# A nanobody against a polyketide cyclase

The target is a polyketide cyclase from an Actinomycetota bacterium, or possibly one domain of it. The site lies mostly on strands, where acidic residues and threonines sit beside a partly nonpolar patch.

Target sequence: MIHVSRTITVPMARDAAFAQVARFGRASEWDPGLVESRQETPGEPGLGTVFPIVAEFRGKRTPMTYEITEWEPTTRMVIEGTGEKAFARDEIIFRDAQGGGCEITYTAALGMKGALKLAEPFLKGTFNHMGDEAVAGLARWLGAGSPAA

Starting nanobody: QVQLQESGGGLVQAGGSLRLSCAASGRTFSIYAMGWFRQAPGKEREFVAAITSRDGKTYDADSVKGRFAISRDNAKNTVYLQMNSLKPEDTAVYYCAASLFKLNEKDEDVYDYWGQGTQVTVSS

Structure prediction before any mutation:
Amino acid sequence: MIHVSRTITVPMARDAAFAQVARFGRASEWDPGLVESRQETPGEPGLGTVFPIVAEFRGKRTPMTYEITEWEPTTRMVIEGTGEKAFARDEIIFRDAQGGGCEITYTAALGMKGALKLAEPFLKGTFNHMGDEAVAGLARWLGAGSPAA
Amino acid sequence: QVQLQESGGGLVQAGGSLRLSCAASGRTFSIYAMGWFRQAPGKEREFVAAITSRDGKTYDADSVKGRFAISRDNAKNTVYLQMNSLKPEDTAVYYCAASLFKLNEKDEDVYDYWGQGTQVTVSS
Repeated sequence: MIHVSRTITVPMARDAAFAQVARFGRASEWDPGLVESRQETPGEPGLGTVFPIVAEFRGKRTPMTYEITEWEPTTRMVIEGTGEKAFARDEIIFRDAQGGGCEITYTAALGMKGALKLAEPFLKGTFNHMGDEAVAGLARWLGAGSPAA
Repeated sequence: QVQLQESGGGLVQAGGSLRLSCAASGRTFSIYAMGWFRQAPGKEREFVAAITSRDGKTYDADSVKGRFAISRDNAKNTVYLQMNSLKPEDTAVYYCAASLFKLNEKDEDVYDYWGQGTQVTVSS
């Protein structure tokens, strides 16, 4: 599996940041790698909430189904993605930042299924770039003026 | 990370029983989903049974349903496979595996940690 981990700081209280990120049906608003996203499970997000998502990868649309599998409000969630050819695990950790904001650590594990597993070493650069763009988008969406370095 | 060691394999007559054990060391055992897989000579490795980390729910392959039972003891950091009514077709190397994933427990590709395997041979 390929692991990507990034930390950003946003000008929101921890509980507000957690609640916004949990609305993963809106992920296409901030992650430029996503073409479509929605929440399928009715109600407020929580354990077991399902999000159909379409990613664009190397010019191809790739359906993925995401589900919240671990739920520790307002400090941590895990969202697992399942596709025909790939799987993902996103761990998102929220901490109070100095000055009243929130520090978010986003750790993604991404793997290919079957014979495509042999291609994983050649995809590291692409996944790292996608991770950088996603967290920069998340920072902007949560009210940071420019991506934190 | 977690290290896994299987034990309890051996030779058994058809209709007999065996209990496989898998001892885990390293990180907290209770956060892992645990699975058993097997590989017979000349065949691809196949799913046998899994037990979730979240609620202890179990899944069994159709070929072993009603005969094999997976269980876990988080206090002992151990997962078990009780194998009853053994058939010659159950002859294989049996592997223990662990995953942080809560979904797709039947898919070997989500398992990051593997034991070395233990041989089970069922004679007629």

Every structure and binding effect described here is computed rather than measured. Numbering runs sequentially along each chain, without an antibody scheme. The binder starts with nearly all its contacts in its CDR3 loop. Each step is compared with the working design, the best one so far.

## Lysine 102 to histidine, leucine 103 to isoleucine

The predicted outcome of these swaps is a loss of binding. Binder position 102 gives up its salt bridge to target Glu70 and its contact with Thr69, while position 103 no longer reaches Glu67 or Thr69. Both keep their backbone hydrogen bonds to target Glu80. Either swap could be responsible.

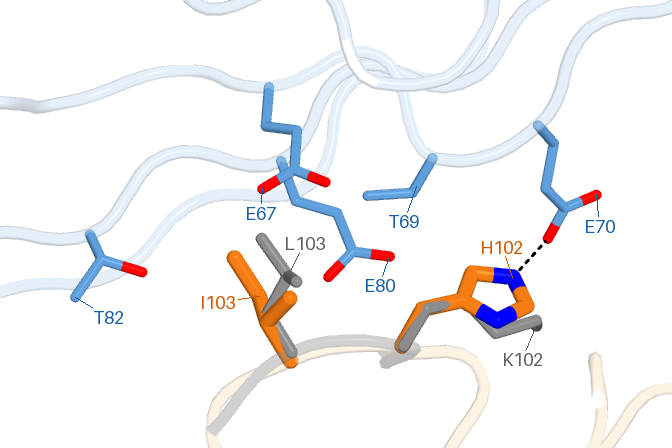
Lysine 102 to histidine and leucine 103 to isoleucine, with old side chains gray, new ones orange, and target Glu67, Thr69, Glu70 and Glu80 blue. Here and below, any dashes link polar atoms that lie close in one sampled model; a bond that most other predictions lack is treated as absent in the text.

## Asparagine 104 to lysine

In summary, this swap is a predicted setback. The binder's Asn104 hydrogen-bonds to target Thr82. The lysine variant cannot be placed reliably, so the cause stays uncertain.

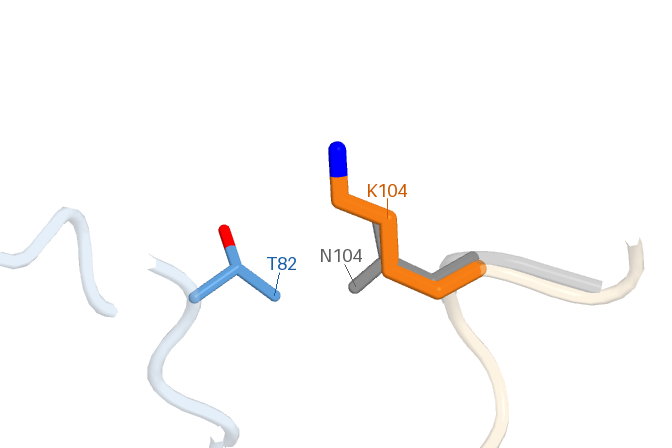
Asparagine 104 to lysine, beside target Thr82.

## Leucine 100 to phenylalanine, phenylalanine 101 to leucine

Owing to this exchange, the modelled complex weakens greatly. The binder's Leu100 rests against target Arg89, and Phe101 nestles among target Met1, Glu80, Phe87, Ala88 and Arg89. Leucine may fill the ring's space poorly, or phenylalanine may crowd position 100, but the variant has no dependable structure to settle the question.

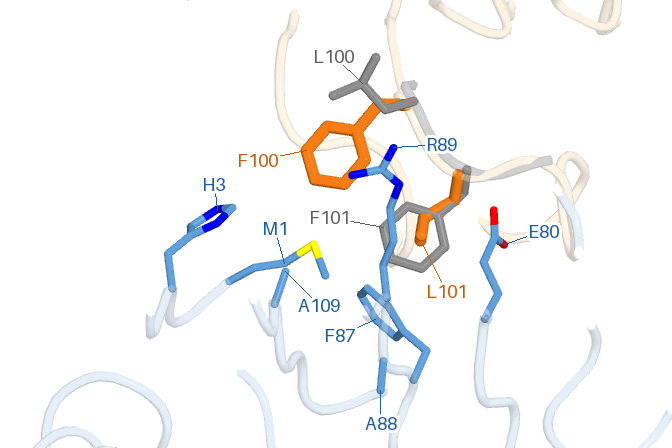
Leucine 100 to phenylalanine and phenylalanine 101 to leucine, near target Met1, Glu80, Phe87 and Arg89.

## Asparagine 104 to lysine, aspartate 112 to glutamate

It would seem that this pair leaves predicted affinity higher. The binder's Lys104 leans on target Thr82 in place of the hydrogen bond. Its Glu112, one carbon longer than aspartate, keeps contact with target Met1 and also touches and hydrogen-bonds to His3. Elsewhere, binder Asp107 gains a salt bridge to target Lys113, and binder Asp109 settles against target Lys117.

Since the lysine alone was a setback, the gain points to glutamate, probably through its extra reach. Both swaps enter the working design.

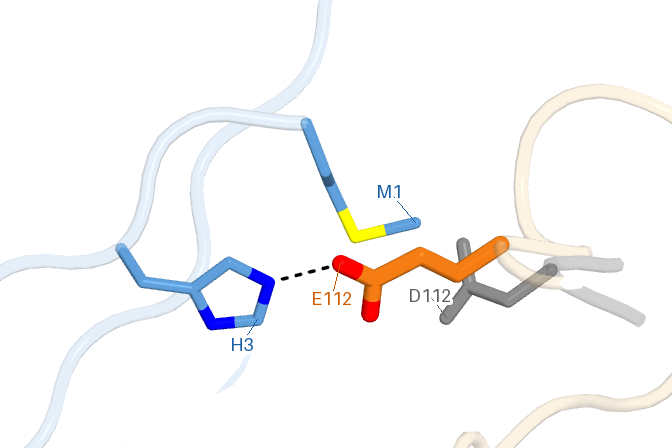
Aspartate 112 to glutamate, with target Met1 and His3.

## Leucine 103 to proline, valine 110 to serine

The expected effect is that binding gets much weaker. The binder's Leu103 lies across target Glu67, Thr69 and Glu80, and its Val110 meets target Phe87. Proline lacks an amide hydrogen and could disrupt the backbone bond to Glu80, while serine offers an aromatic ring little nonpolar surface. These remain inferences, as the variant's placement is uncertain.

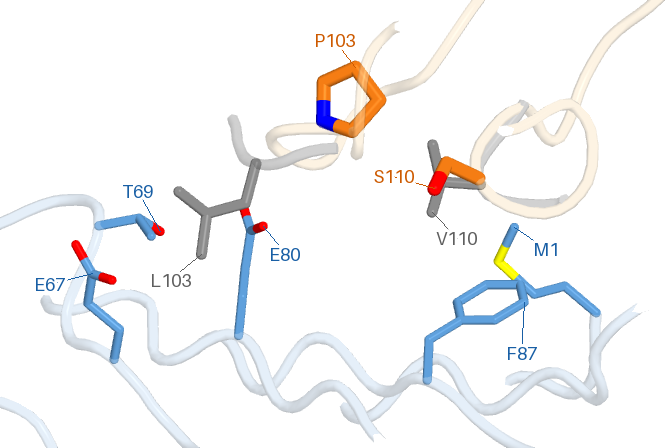
Leucine 103 to proline and valine 110 to serine, overlaid on the earlier pose with target Glu67, Thr69, Glu80 and Phe87.

## Leucine 103 to glutamine

The computed outcome is a loss of binding. The binder's Gln103 keeps target Thr69 and the backbone bond to Glu80, and adds another hydrogen bond to Glu80. It loses leucine's packing against Glu67 and Glu80, which the polar bond apparently does not repay.

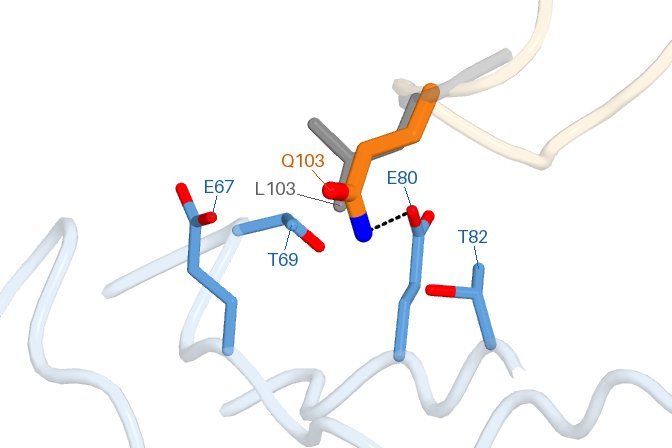
Leucine 103 to glutamine, with target Glu67, Thr69, Glu80 and Thr82.

## Glutamate 105 to leucine

This swap amounts to a predicted improvement. Neither residue at this CDR3 position touches the target consistently, and binder Lys102 stops packing against target Glu70, so contacts do not explain the gain. Removing a negative charge from a loop that faces acidic residues might help. Leu105 joins the working design.

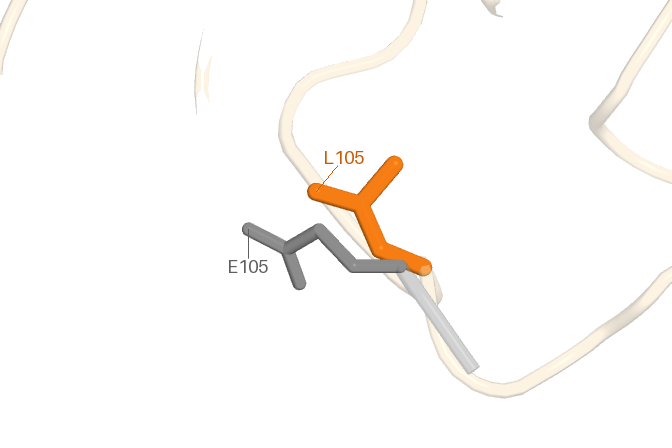
Glutamate 105 to leucine, with no target residue close enough to draw.

## Leucine 103 to isoleucine

With this swap, the modelled complex weakens sharply. The binder's Ile103 still meets target Glu67, Thr69 and Glu80 and keeps the backbone bond, so the contacts offer no explanation. Isoleucine branches closer to the backbone, which may strain the loop.

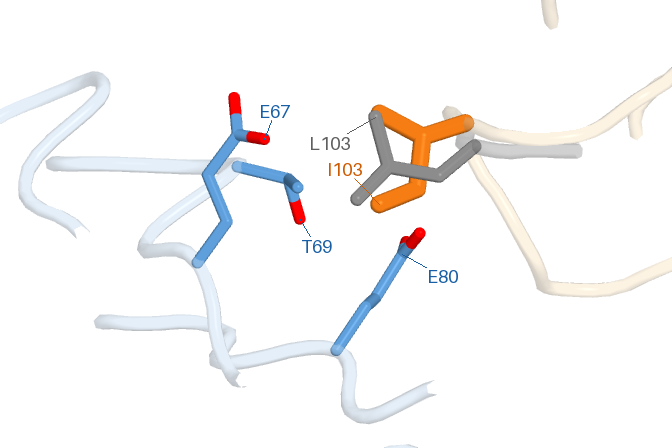
Leucine 103 to isoleucine, with target Glu67, Thr69 and Glu80.

## Aspartate 107 to proline

This swap appears to leave predicted affinity far lower. The binder's Asp107 forms a salt bridge with target Lys113, which proline cannot do. Proline may also distort CDR3, and without a trustworthy pose the two effects cannot be separated.

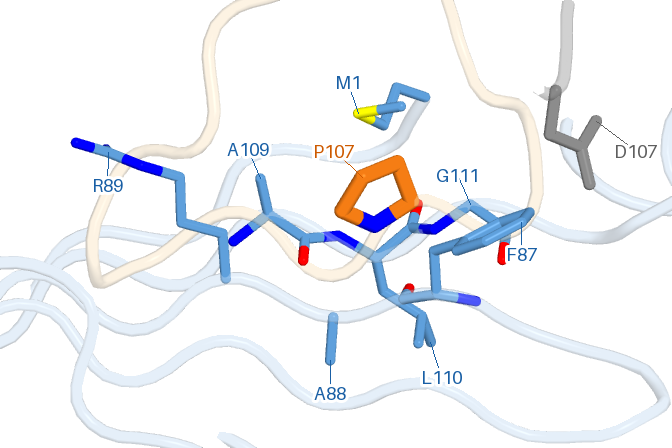
Aspartate 107 to proline, overlaid on the earlier pose with target Met1, Phe87, Ala88 and Arg89.

## Glycine 56 to aspartate, lysine 102 to arginine

Binding is expected to get neither stronger nor weaker. Binder position 56, in CDR2, makes no lasting contact either way. Arg102 keeps lysine's positive charge, its contact with target Thr69 and its backbone bond to Glu80, and also touches Glu70. Neither swap is kept.

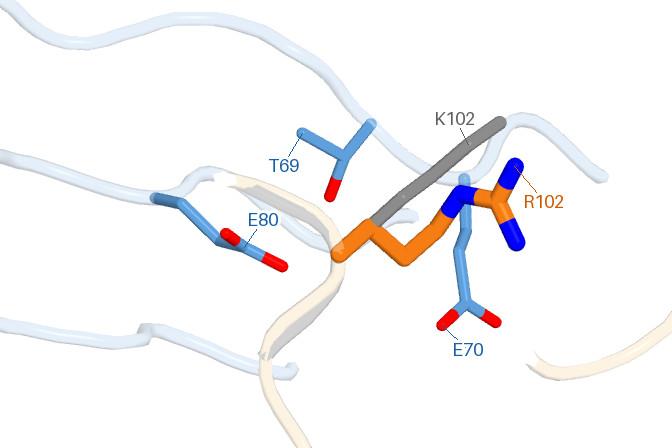
Lysine 102 to arginine, with target Thr69, Glu70 and Glu80.

## Isoleucine 31 to threonine, lysine 102 to arginine

The predicted outcome is no real change in binding. Binder position 31, in CDR1, has no stable contact before or after, and Arg102 reproduces lysine's contacts with target Thr69 and Glu80. The working design stands.

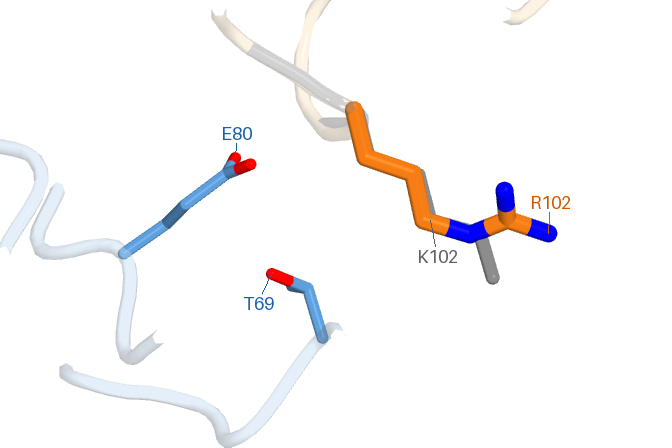
Lysine 102 to arginine, with target Thr69 and Glu80.

## Lysine 102 to asparagine

In short, this is a computed setback. The binder's Asn102 holds the backbone bond to target Glu80 but loses Thr69. The shorter, uncharged side chain seems to give up a contact without supplying another.

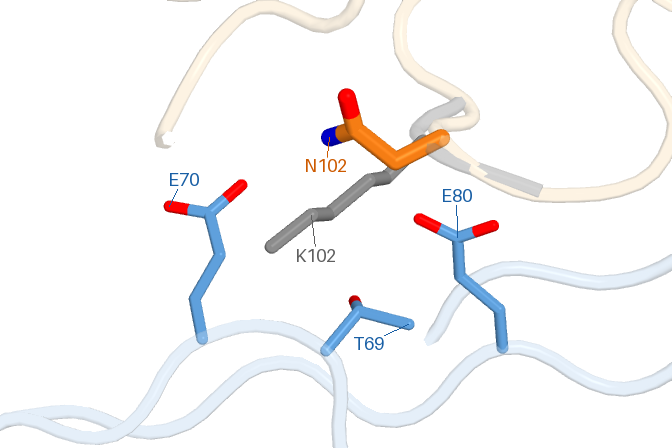
Lysine 102 to asparagine, with target Thr69, Glu70 and Glu80.

## Lysine 102 to arginine

With this swap alone, the modelled complex stays about as strong as before. The binder again touches target Thr69 and bonds through its backbone to Glu80, suggesting that either long, positive side chain serves. Lysine stays.

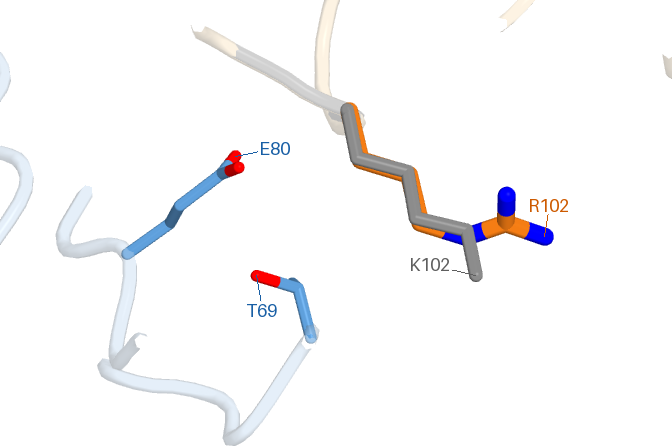
Lysine 102 to arginine, beside target Thr69 and Glu80.

## Isoleucine 31 to threonine

It would seem that this swap leaves predicted affinity where it was. Neither side chain at binder position 31 engages the target steadily, which fits the neutral result. Isoleucine stays.

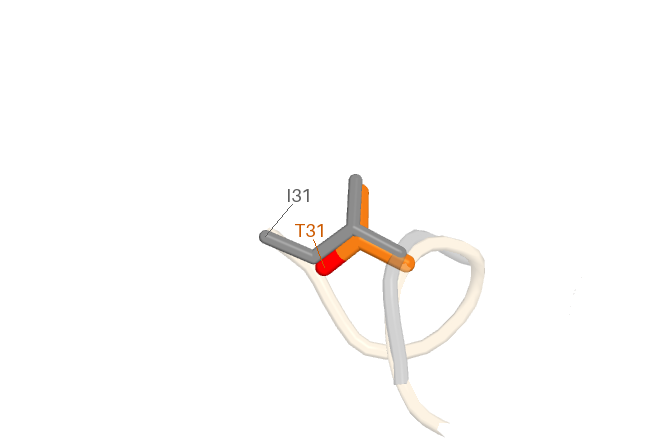
Isoleucine 31 to threonine, with no target residue close enough to draw.

## Leucine 100 to isoleucine, lysine 102 to serine

The expected effect is that binding barely shifts. The binder's Ile100, like leucine in the working design, lies against target Arg89 and bonds to it through the backbone. Ser102 loses target Thr69 but adds a hydrogen bond to Glu80, while binder Glu112 loses its packing against target His3. The new bond may give serine a compensation that asparagine lacks, though Ile100 could also contribute. Neither swap is kept.

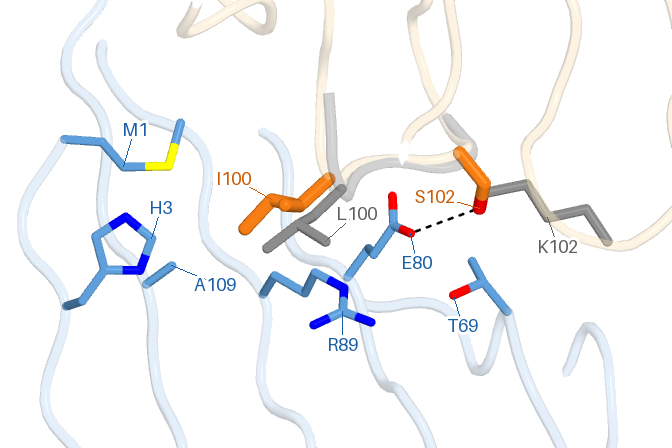
Leucine 100 to isoleucine and lysine 102 to serine, with target His3, Thr69, Glu80 and Arg89.

## Arginine 54 to isoleucine, glutamate 112 to leucine

The predicted outcome is a large loss of binding. The binder's Arg54, in CDR2, only grazes target Glu70, and isoleucine makes no lasting contact. Leu112 keeps target Met1 but loses both the packing and the hydrogen bond with His3. New contacts from binder Lys102 to target Glu70 and binder Asp109 to target Lys117 do not make up the difference. Losing His3 is a plausible cause, but neither swap is tested alone.

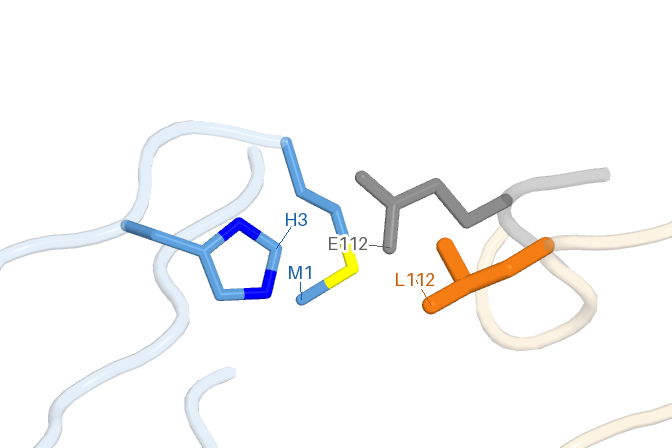
Glutamate 112 to leucine, with target Met1 and His3.

## Leucine 100 to asparagine, leucine 103 to arginine

Owing to these swaps, the modelled complex weakens greatly. The binder's Asn100 preserves the contacts with target Arg89. Arg103 gains a salt bridge to target Glu67 and keeps the backbone bond to Glu80, but no longer packs against Glu80. Binder Asp109 trades its backbone bond to target Lys117 for a salt bridge, and binder Lys102 regains target Glu70. Added charge pairs apparently cannot replace the fit of one or both leucines.

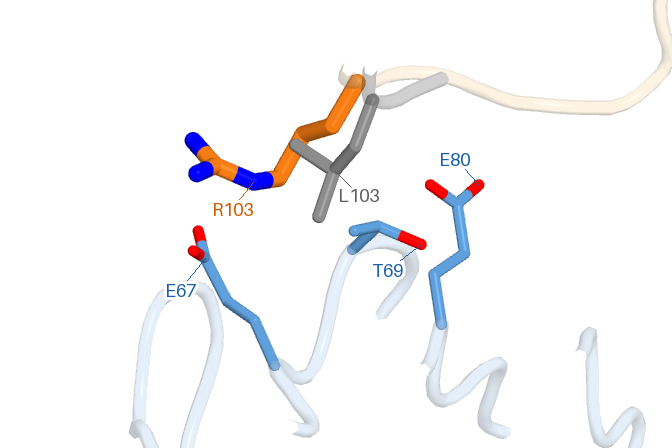
Leucine 103 to arginine, with target Glu67, Thr69 and Glu80.

## The final design and what the target wants

The best design carries asparagine 104 to lysine, glutamate 105 to leucine and aspartate 112 to glutamate. It is predicted to bind far better than the start, and its interface is modelled with confidence.

Final sequence: QVQLQESGGGLVQAGGSLRLSCAASGRTFSIYAMGWFRQAPGKEREFVAAITSRDGKTYDADSVKGRFAISRDNAKNTVYLQMNSLKPEDTAVYYCAASLFKLKLKDEDVYEYWGQGTQVTVSS

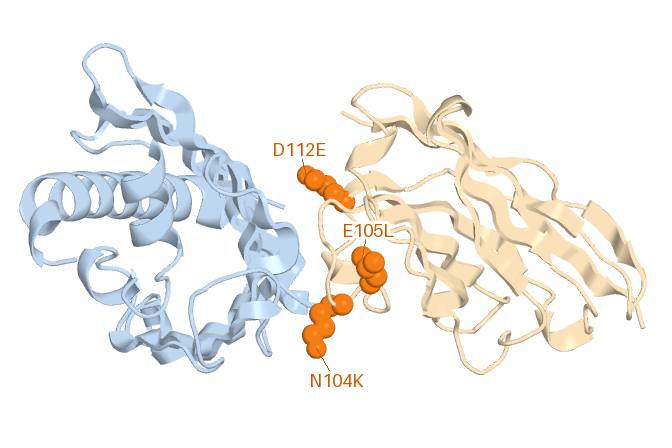
The final complex, with the target pale blue, the binder pale orange and the changed side chains as orange spheres.

The predictions favor an interface carried by CDR3. At its centre, binder Phe101 sits in the patch around target Phe87 and Arg89, flanked by binder Leu100 and Val110. Binder Leu103 spans target Glu67, Thr69 and Glu80, and every variant replacing it fares worse. The backbones of binder residues 102 and 103 bond to Glu80, with lysine or arginine equally suitable at 102.

Around this centre, the predictions favor glutamate at binder position 112 to reach target His3, aspartate at 107 to pair with target Lys113, and leucine over glutamate at 105. Binder Asp109 contributes contacts but is never varied, and Lys104 shows no benefit by itself. The predictions argue against proline at the loop positions tried, against exchanging Leu100 and Phe101, and against trading leucine's close fit at 103 for extra polar bonds.